# Stepwise mutation of an antibody Fv against HxsD

The target was the His-Xaa-Ser system protein HxsD from Bradyrhizobium: MSIGVSGRPAPESDCANQLIEIDTTLHPVSAVQRTCYAVAGMAVFEISREADCLSLRVTPREGQRLDDVLDRLKTSLIDFTLREEIEARTQGLRELIWQTAFAEVRGRGL

The starting binder was an antibody Fv: VH: EVQLVESGGGLVQPGGSLRLSCAASGFSFSRYSMSWVRQAPGKGPEWVANIKSDEGETHYVDSVKGRFTISRDNAKNSLYLQMNSLRAEDTAVYYCARLLILFRLFNYWGQGTLVTVSS VL: DIQMTQSPSSLSASVGDRVTVTCRASEFKIYSVNWYQQKPGKAPKVLIYATLLLASGVPSRFSGSGSGTDFTLTISSLQPEDFATYYCQQGFSTPSTFGQGTKLEIK

Predicted complex (target, then binder):
Amino acid sequence: MSIGVSGRPAPESDCANQLIEIDTTLHPVSAVQRTCYAVAGMAVFEISREADCLSLRVTPREGQRLDDVLDRLKTSLIDFTLREEIEARTQGLRELIWQTAFAEVRGRGL
Amino acid sequence: EVQLVESGGGLVQPGGSLRLSCAASGFSFSRYSMSWVRQAPGKGPEWVANIKSDEGETHYVDSVKGRFTISRDNAKNSLYLQMNSLRAEDTAVYYCARLLILFRLFNYWGQGTLVTVSS
Amino acid sequence: DIQMTQSPSSLSASVGDRVTVTCRASEFKIYSVNWYQQKPGKAPKVLIYATLLLASGVPSRFSGSGSGTDFTLTISSLQPEDFATYYCQQGFSTPSTFGQGTKLEIK
């Protein structure tokens, strides 16, 4: 049923958007927000929350494939979730490392 | 507290039918995709079917297509599996599971209900 | 379909040992693997998701790693309550598939 007009295939397998349920006990809201920001060039995000469920409706922007957006979303969400876990466990040391790196830049005129 | 409670398992002859039910509580059932996962004795789990949170799209493993139907009733916080034309290889413990589709993670499981297909 | 092959099928270890369970995918394009623990008579319980992230409430002695086709679950210091069967599961492609399991017995 997918093909039949002017050699343009019907995109039956491509969704216009997708609803994703995120359990915030696994992924903090802040990690999800950072992810949406990082991927904003590829998709529009509609976010709603009820209790521990964050519902994310993902709509690819023109020229973007939903599968490619979802792959980037997965990678970014893993990265930001891990960063926040590490930041919480190593807050003092990471702040010192960052302050040292930025102090070198800031110290120059910085 | 998330709870998933399956029922409806039992002994059935080949070619018979069963309807499994899963009662959900402790979370916003209508917000989550749901799944049935089965485990034959001594084997690893096998995904059977998914139904998306909006009572829309369903997906099935090839071995059950045309025989099994997954459905949900969000007003009753319930998930169902209608199993027809049962075969010996359908013998398994059937688990109701909450599905997080982003990583296809089954993050909560019920305790399961046993289906035995035998003469 | 992507097949997940676990090794070893079973192993015995002592409390305090470091234990590693391996999972190999039949195809190269797997982004992530989930790990589950199952005790006799109980449903599986998620331990690790997305290859390396701990599920809520899971002790930090559990860790996951992997890339390409090879994924591991490690228990850094085995405890008596870790006696169980462990399953990997790929969530990249449909149908989502599980390994056959690794049974961990404590000496």

Residues are numbered sequentially along each chain, without an antibody numbering scheme. HC and LC mark the binder's heavy and light chains, and residues without either prefix belong to the target. All structures and binding changes described here are computational predictions, not experimental observations.

The site spanned strands carrying Ile20, Glu21, Asp23 and Glu50, a loop from Thr25 to His27, and a helical surface presenting Lys74, Ile78 and Leu82. In the starting model, the HC lay against the strands and reached the helix through CDR-H3, while the LC met the loop and helix around CDR-L2. Each step was made on the running best and compared with it.

## Step 1: HC Arg31Ser/LC Tyr31His

HC Arg31Ser/LC Tyr31His left predicted affinity about the same and was not kept. The arginine had formed a salt bridge with target Glu50 and hydrogen bonds to Ser48 and Ser55. Serine hydrogen-bonded to Glu50 and stayed against Cys53, which apparently sufficed. LC position 31 had no stable contact in either form.

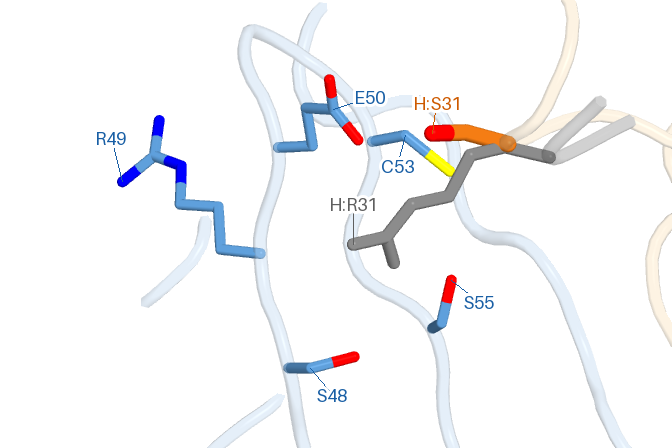
HC Arg31Ser near target Ser48, Glu50, Cys53 and Ser55, with the old side chain gray, the new one orange and target residues blue. The close-ups each come from a single predicted structure, whose polar contacts are dashed; some don't hold up in repeat predictions, and the text doesn't count them.

## Step 2: HC Tyr32Trp/Asn107His

Predicted affinity rose with HC Tyr32Trp/Asn107His, which became the running best. The tyrosine had rested on target Glu21 and Cys53, and the larger indole also covered Ile22 and Asp23. Histidine preserved the asparagine's hydrogen bond to Asp23 while adding packing against Asp23 and Leu26. Either ring could have helped by covering more surface without sacrificing a polar contact.

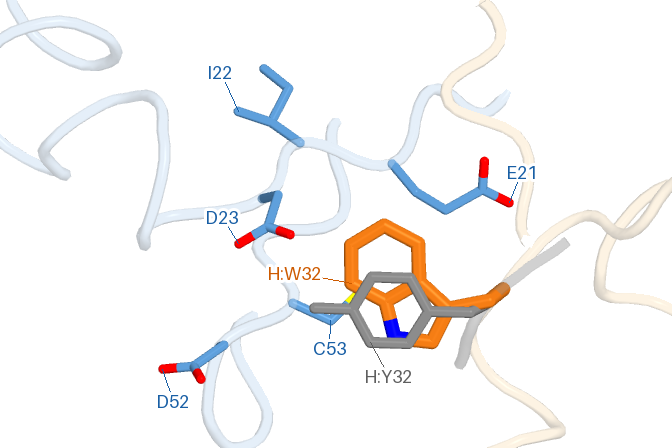
HC Tyr32Trp beside target Glu21, Ile22, Asp23 and Cys53.

## Step 3: HC Gly56Trp/Glu57Val

HC Gly56Trp/Glu57Val came out level in the prediction and was set aside. Neither CDR-H2 position had engaged the target before. Tryptophan now met Gly4 and made a backbone hydrogen bond with Arg8, while valine lay against Ala10 and Pro11. This N-terminal stretch of the target may be too flexible to reward extra contact.

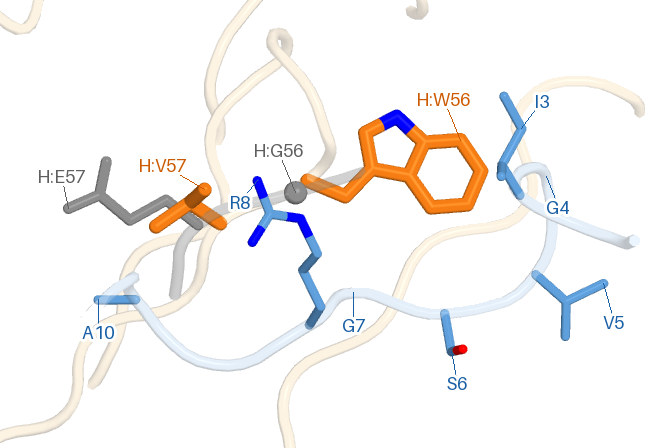
HC Gly56Trp/Glu57Val with target residues including Gly4, Arg8 and Ala10.

## Step 4: HC Arg31Ser/LC Ala55Gly/Phe92Val/Thr94Tyr

Combining HC Arg31Ser with LC Ala55Gly/Phe92Val/Thr94Tyr made little difference to predicted affinity, so the running best stood. Serine again replaced the salt bridge to target Glu50 with a hydrogen bond, and the mutated LC positions at most grazed the target. New LC hydrogen bonds to Asp71 and Lys74 may have offset the loss of one between LC Ser56 and the Thr25 backbone.

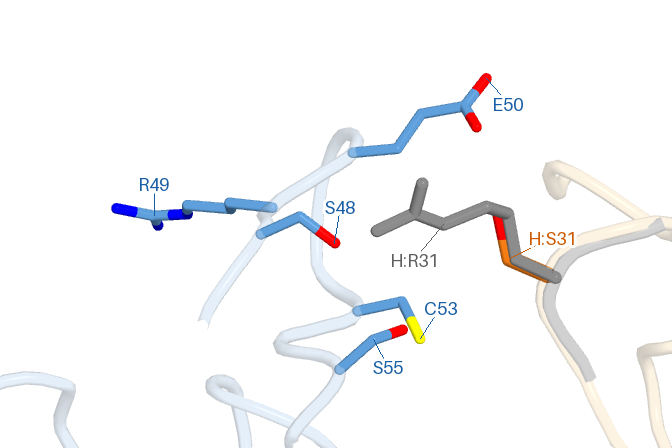
HC Arg31Ser with target Ser48, Glu50 and Cys53.

## Step 5: LC Ile30Lys

LC Ile30Lys came out ahead in the prediction and was carried forward. Neither side chain at this CDR-L1 position touched the target consistently, so the contacts did not explain the gain.

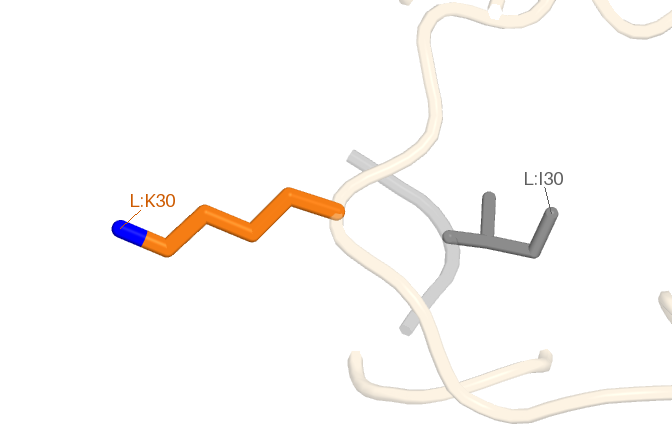
LC Ile30Lys, with no target residue near enough to be drawn.

## Step 6: HC Ser33Asp

With HC Ser33Asp, predicted affinity fell, and the mutation was dropped. The serine had hydrogen-bonded to target Glu21, whereas aspartate placed a negative charge beside that carboxylate. Exchanging a hydrogen-bond donor for a repelling group was the likely cause. HC Arg104 also came close to the similarly charged Lys74.

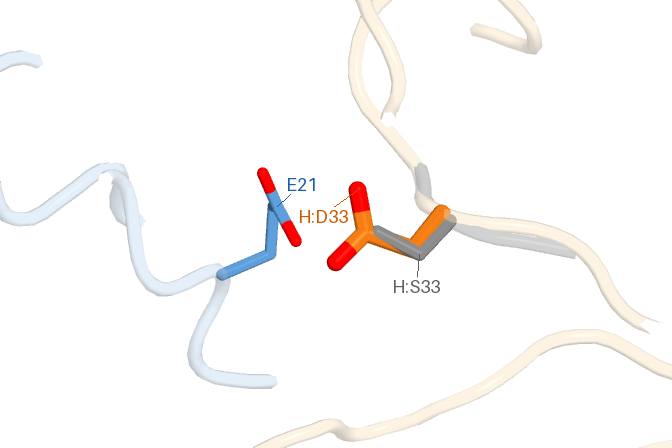
HC Ser33Asp next to target Glu21.

## Step 7: HC Glu57Asp/Leu102Phe

Predicted affinity held steady with HC Glu57Asp/Leu102Phe, which was not adopted. HC position 57 remained out of contact. In CDR-H3, leucine had packed against target Ile20 and Lys74. Phenylalanine additionally reached Leu70, Leu73 and Leu77, and its backbone hydrogen-bonded to Lys74. This largely hydrophobic patch seemed to accept the ring without a net benefit.

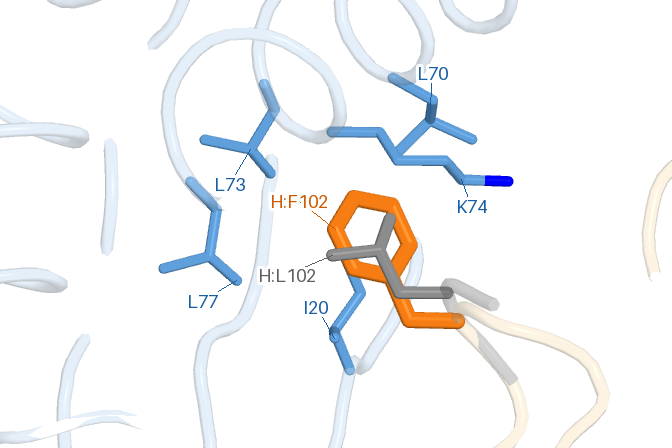
HC Leu102Phe among target Ile20, Leu70, Leu73, Lys74 and Leu77.

## Step 8: HC Ser53Phe/His59Trp/LC Tyr49Arg/Leu53Pro

The modelled interface deteriorated sharply with HC Ser53Phe/His59Trp and LC Tyr49Arg/Leu53Pro, and the set was discarded. Phenylalanine lay along the target strand but lacked the serine's hydrogen bond to Glu21. Arginine kept contact with Leu26 but lost the tyrosine's hold on His27, and proline gave up the leucine's packing against Ile78 and Leu82. The pose shifted, and new tryptophan contacts with Gly4 and Val5 evidently did not compensate. No single mutation could be blamed.

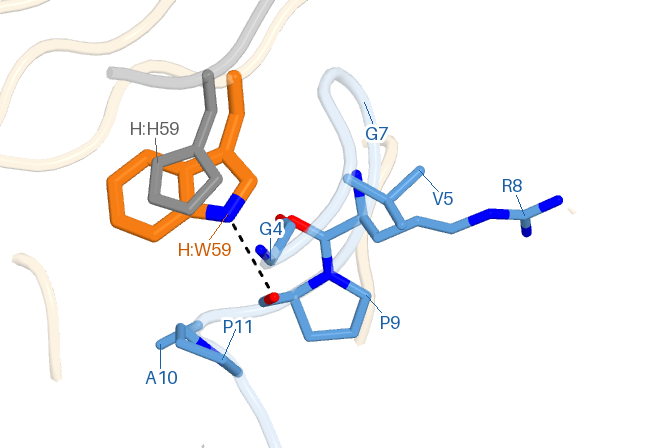
HC His59Trp beside target residues including Gly4, Val5 and Arg8.

## Step 9: HC Glu57Trp/Leu102Trp/Phe103Tyr/LC Leu53Met

HC Glu57Trp/Leu102Trp/Phe103Tyr with LC Leu53Met came out behind in the prediction and was not retained. Both tryptophans and the methionine touched more of the target than their predecessors had. However, HC Tyr103 lost the phenylalanine's packing against Leu77 and Ile78, and it hydrogen-bonded to His27 while LC Tyr49 ceased to do so. The pose moved and HC Leu100 left Asp23, suggesting that the added bulk displaced useful contacts.

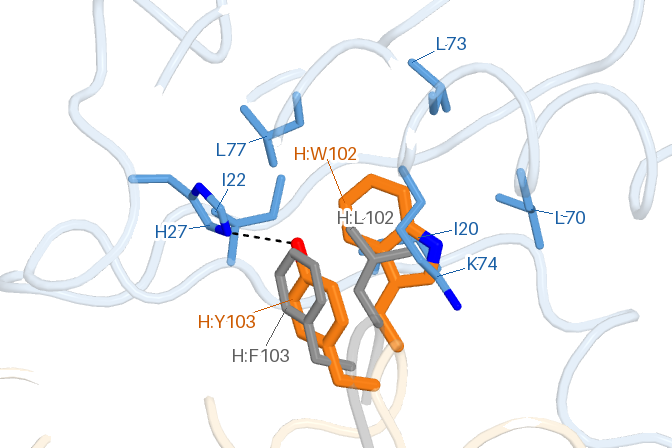
HC Leu102Trp/Phe103Tyr with target Ile20, His27, Lys74 and Leu77.

## Step 10: LC Tyr31His/Gly91Ala

Predicted affinity was higher with LC Tyr31His/Gly91Ala, making it the running best. LC position 31 still had no stable contact, and the glycine's backbone hydrogen bond to target Lys74 gave way to a marginal touch by alanine. These local changes did not account for the gain, which may have come from an accompanying shift in pose.

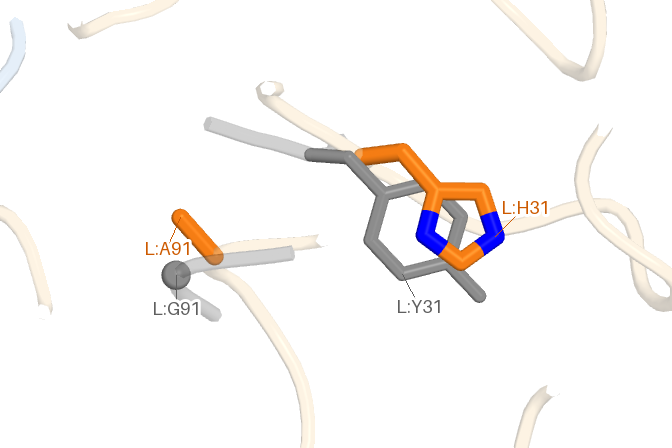
LC Tyr31His/Gly91Ala, with no target residue close enough to be shown.

## Step 11: HC Lys52Tyr/LC Lys29Ile/Thr51Ala/Leu52Lys

The modelled interface improved with HC Lys52Tyr and LC Lys29Ile/Thr51Ala/Leu52Lys, and all were kept. Their own contacts hardly changed: HC position 52 still grazed target Gln18, LC position 52 still rested on Leu82, and the others stayed clear. The pose shifted, however, and HC Ser33 gained a backbone hydrogen bond to Glu21, while LC Lys30 from step 5 formed a salt bridge with Asp71. The benefit was plausibly indirect and could not be assigned to one mutation.

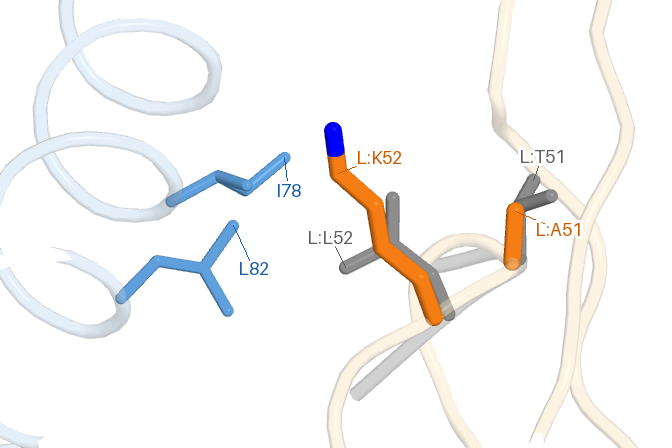
LC Thr51Ala/Leu52Lys with target Ile78 and Leu82.

## Step 12: HC Ser33Arg/Tyr52Ala/Leu102Ile/LC Leu53Ile

Predicted affinity was lower for HC Ser33Arg/Tyr52Ala/Leu102Ile with LC Leu53Ile, so the running best was unchanged. Both isoleucines retained the leucines' partners, and alanine lost only a faint contact with target Gln18. Arginine, despite its complementary charge, merely brushed Glu21, and in the altered pose the hydrogen bonds to Glu21 from HC positions 33 and 53 disappeared. Fit may have mattered more than charge here.

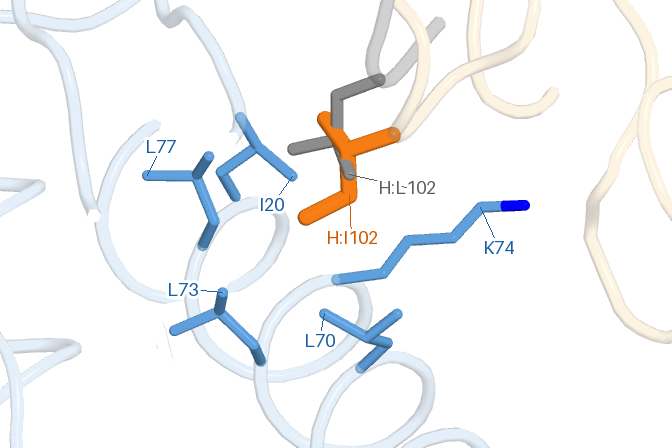
HC Leu102Ile near target Ile20, Leu73 and Lys74.

## Step 13: HC Tyr52Pro/Asp54Leu/Leu102Ile/LC Leu53Thr

HC Tyr52Pro/Asp54Leu/Leu102Ile with LC Leu53Thr lowered predicted affinity and was rejected. HC Leu54 stayed against target Leu19 but could not reproduce the aspartate's salt bridge to Arg57, which passed to HC Glu55. As the pose shifted, proline lost touch with Gln18, isoleucine exchanged Ile20 for Leu73, and threonine only grazed Ile78 and no longer reached Leu82. Poorer hydrophobic packing probably contributed.

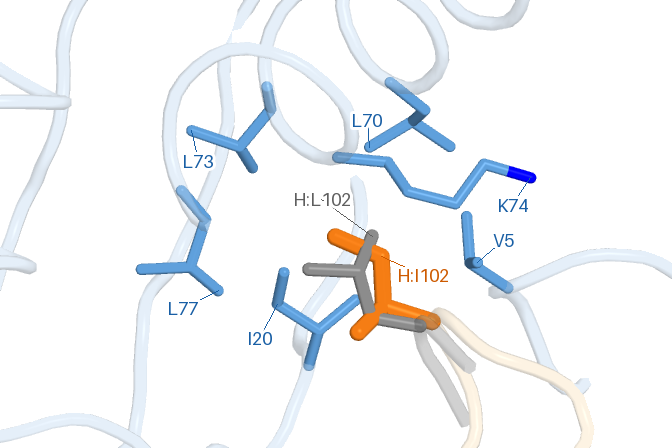
HC Leu102Ile with target Val5, Ile20, Leu73 and Lys74.

## Step 14: HC Leu102Lys/Leu105Met

Predicted affinity fell steeply with HC Leu102Lys/Leu105Met, and the pair was discarded. The variant could not be placed reliably on the target, leaving its contacts unknown. HC Leu102 had sat against Ile20 and Lys74, whereas HC Leu105 had only skimmed Leu26. A positive charge in a hydrophobic patch beside Lys74 was the likelier problem, although it was not tested alone.

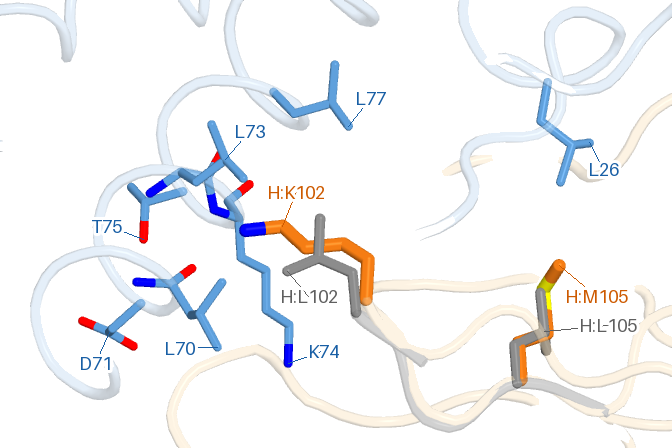
HC Leu102Lys/Leu105Met laid onto the earlier design's pose, with target Leu26, Leu70, Lys74 and Leu77.

## Step 15: LC Leu53Tyr

LC Leu53Tyr came out behind in the prediction, and leucine was retained. Tyrosine contacted the same target residues, Ile78 and Leu82, but neighbouring LC Lys52 lost its packing against Leu82. The larger, more polar ring presumably fitted this aliphatic helix face less well.

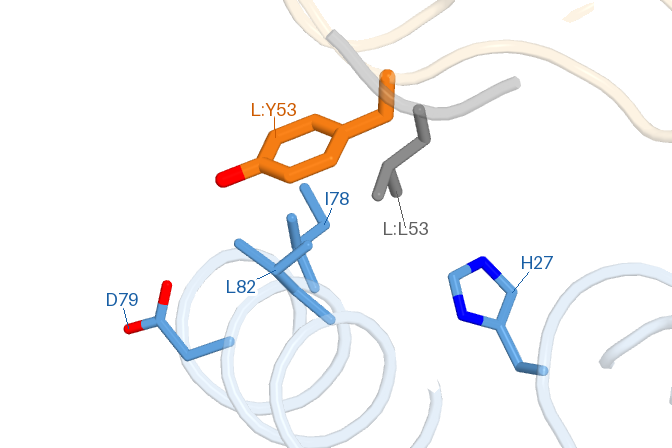
LC Leu53Tyr near target His27, Ile78, Asp79 and Leu82.

## Step 16: HC Arg31Ser

On its own, HC Arg31Ser left predicted affinity essentially unchanged and was not carried forward. The salt bridge to target Glu50 and the hydrogen bond to Ser48 were lost, and the pose moved. Serine still hydrogen-bonded to Glu50 and touched Cys53, while HC Ser28 gained packing against Glu50. The salt bridge thus appeared replaceable.

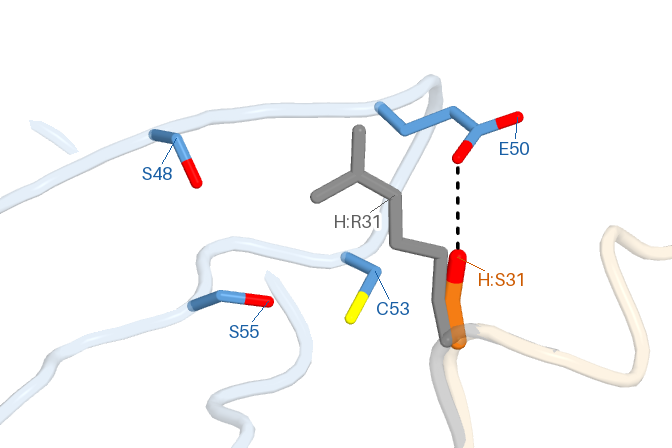
HC Arg31Ser beside target Ser48, Glu50, Cys53 and Ser55.

## Step 17: HC Ser33Tyr/LC Leu53Val

Predicted affinity was far lower with HC Ser33Tyr/LC Leu53Val, which was dropped. Tyrosine engaged target Leu19 instead of Glu21, and hydrogen bonds from HC Ser53 to Glu21 and HC Ser28 to Glu50 also vanished. The shorter valine reached Ile78 but not Leu82. Disruption at the strands, the helix or both could have produced the loss.

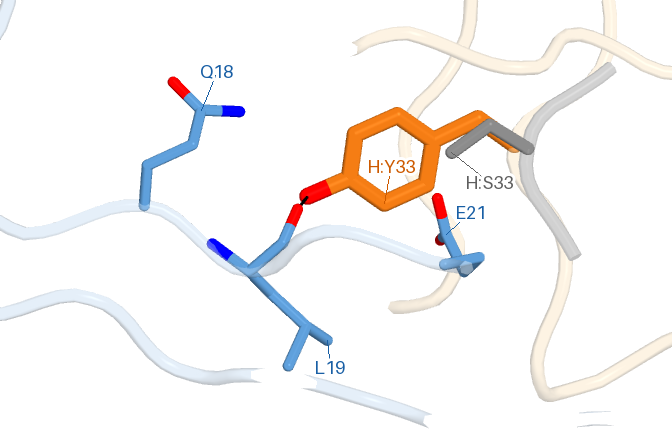
HC Ser33Tyr with target Gln18, Leu19 and Glu21.

## Step 18: HC Arg31Ser/Glu57Thr/LC Ser32Gly/Ala55Gly

HC Arg31Ser/Glu57Thr with LC Ser32Gly/Ala55Gly roughly matched the running best in the prediction and did not replace it. HC Ser31 again hydrogen-bonded to target Glu50, while HC position 57 and LC position 55 remained peripheral. The hydrogen bonds from LC Ser32 to Lys74 and LC Ser56 to Thr25 were lost, as was the backbone bond from HC Ser33 to Glu21, suggesting that none was essential.

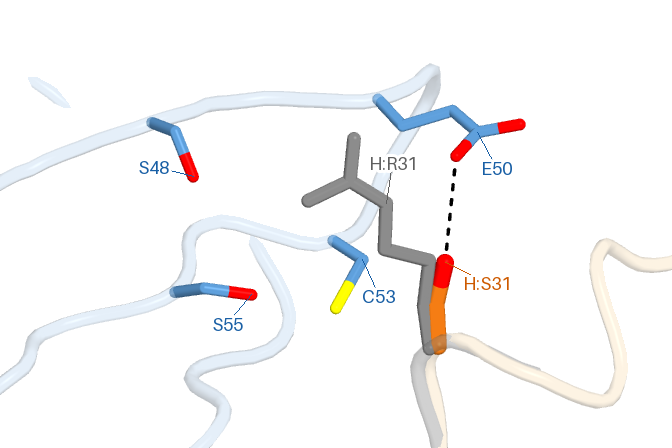
HC Arg31Ser near target Ser48, Glu50 and Cys53.

## The final design and what the target favors

The best design overall emerged from step 11, with a predicted affinity far higher than at the start and a confidently modelled interface. It carried HC Tyr32Trp/Lys52Tyr/Asn107His and LC Lys29Ile/Ile30Lys/Tyr31His/Thr51Ala/Leu52Lys/Gly91Ala.

Its sequence was: VH: EVQLVESGGGLVQPGGSLRLSCAASGFSFSRWSMSWVRQAPGKGPEWVANIYSDEGETHYVDSVKGRFTISRDNAKNSLYLQMNSLRAEDTAVYYCARLLILFRLFHYWGQGTLVTVSS VL: DIQMTQSPSSLSASVGDRVTVTCRASEFIKHSVNWYQQKPGKAPKVLIYAAKLLASGVPSRFSGSGSGTDFTLTISSLQPEDFATYYCQQAFSTPSTFGQGTKLEIK

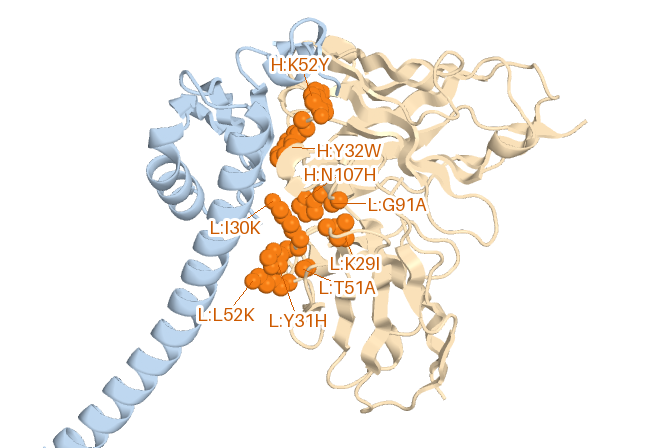
The final complex, with the target pale blue, the binder pale orange and side chains that differ from the start as orange spheres.

Along the acidic strands, the predictions favored small hydrogen-bond donors at HC positions 33 and 53, facing target Glu21. HC Trp32 and HC His107, beneficial as a pair, added ring packing around Asp23, which also formed a salt bridge with HC Arg98. Either arginine or serine served at HC position 31.

On the helix and loop, the favored design had hydrophobic side chains of moderate size: leucine at HC position 102, where phenylalanine was tolerated, HC Phe103 against Leu77 and Ile78, and LC Leu53 against Ile78 and Leu82. LC Tyr49 supplied a ring and a hydrogen bond at His27. Lysine was preferred to isoleucine at LC position 30 and ultimately paired with Asp71, while HC Asp54 paired with Arg57.

The predictions argued most directly against aspartate at HC position 33 and tyrosine at LC position 53. Combined mutations also cautioned against bulky residues at HC position 33, a positive charge at HC position 102 and shorter side chains at LC position 53. Extra contact with the target's N-terminus brought no predicted gain, whereas several improvements came from positions with little direct contact, while the Glu21 hydrogen bonds and helix packing were preserved.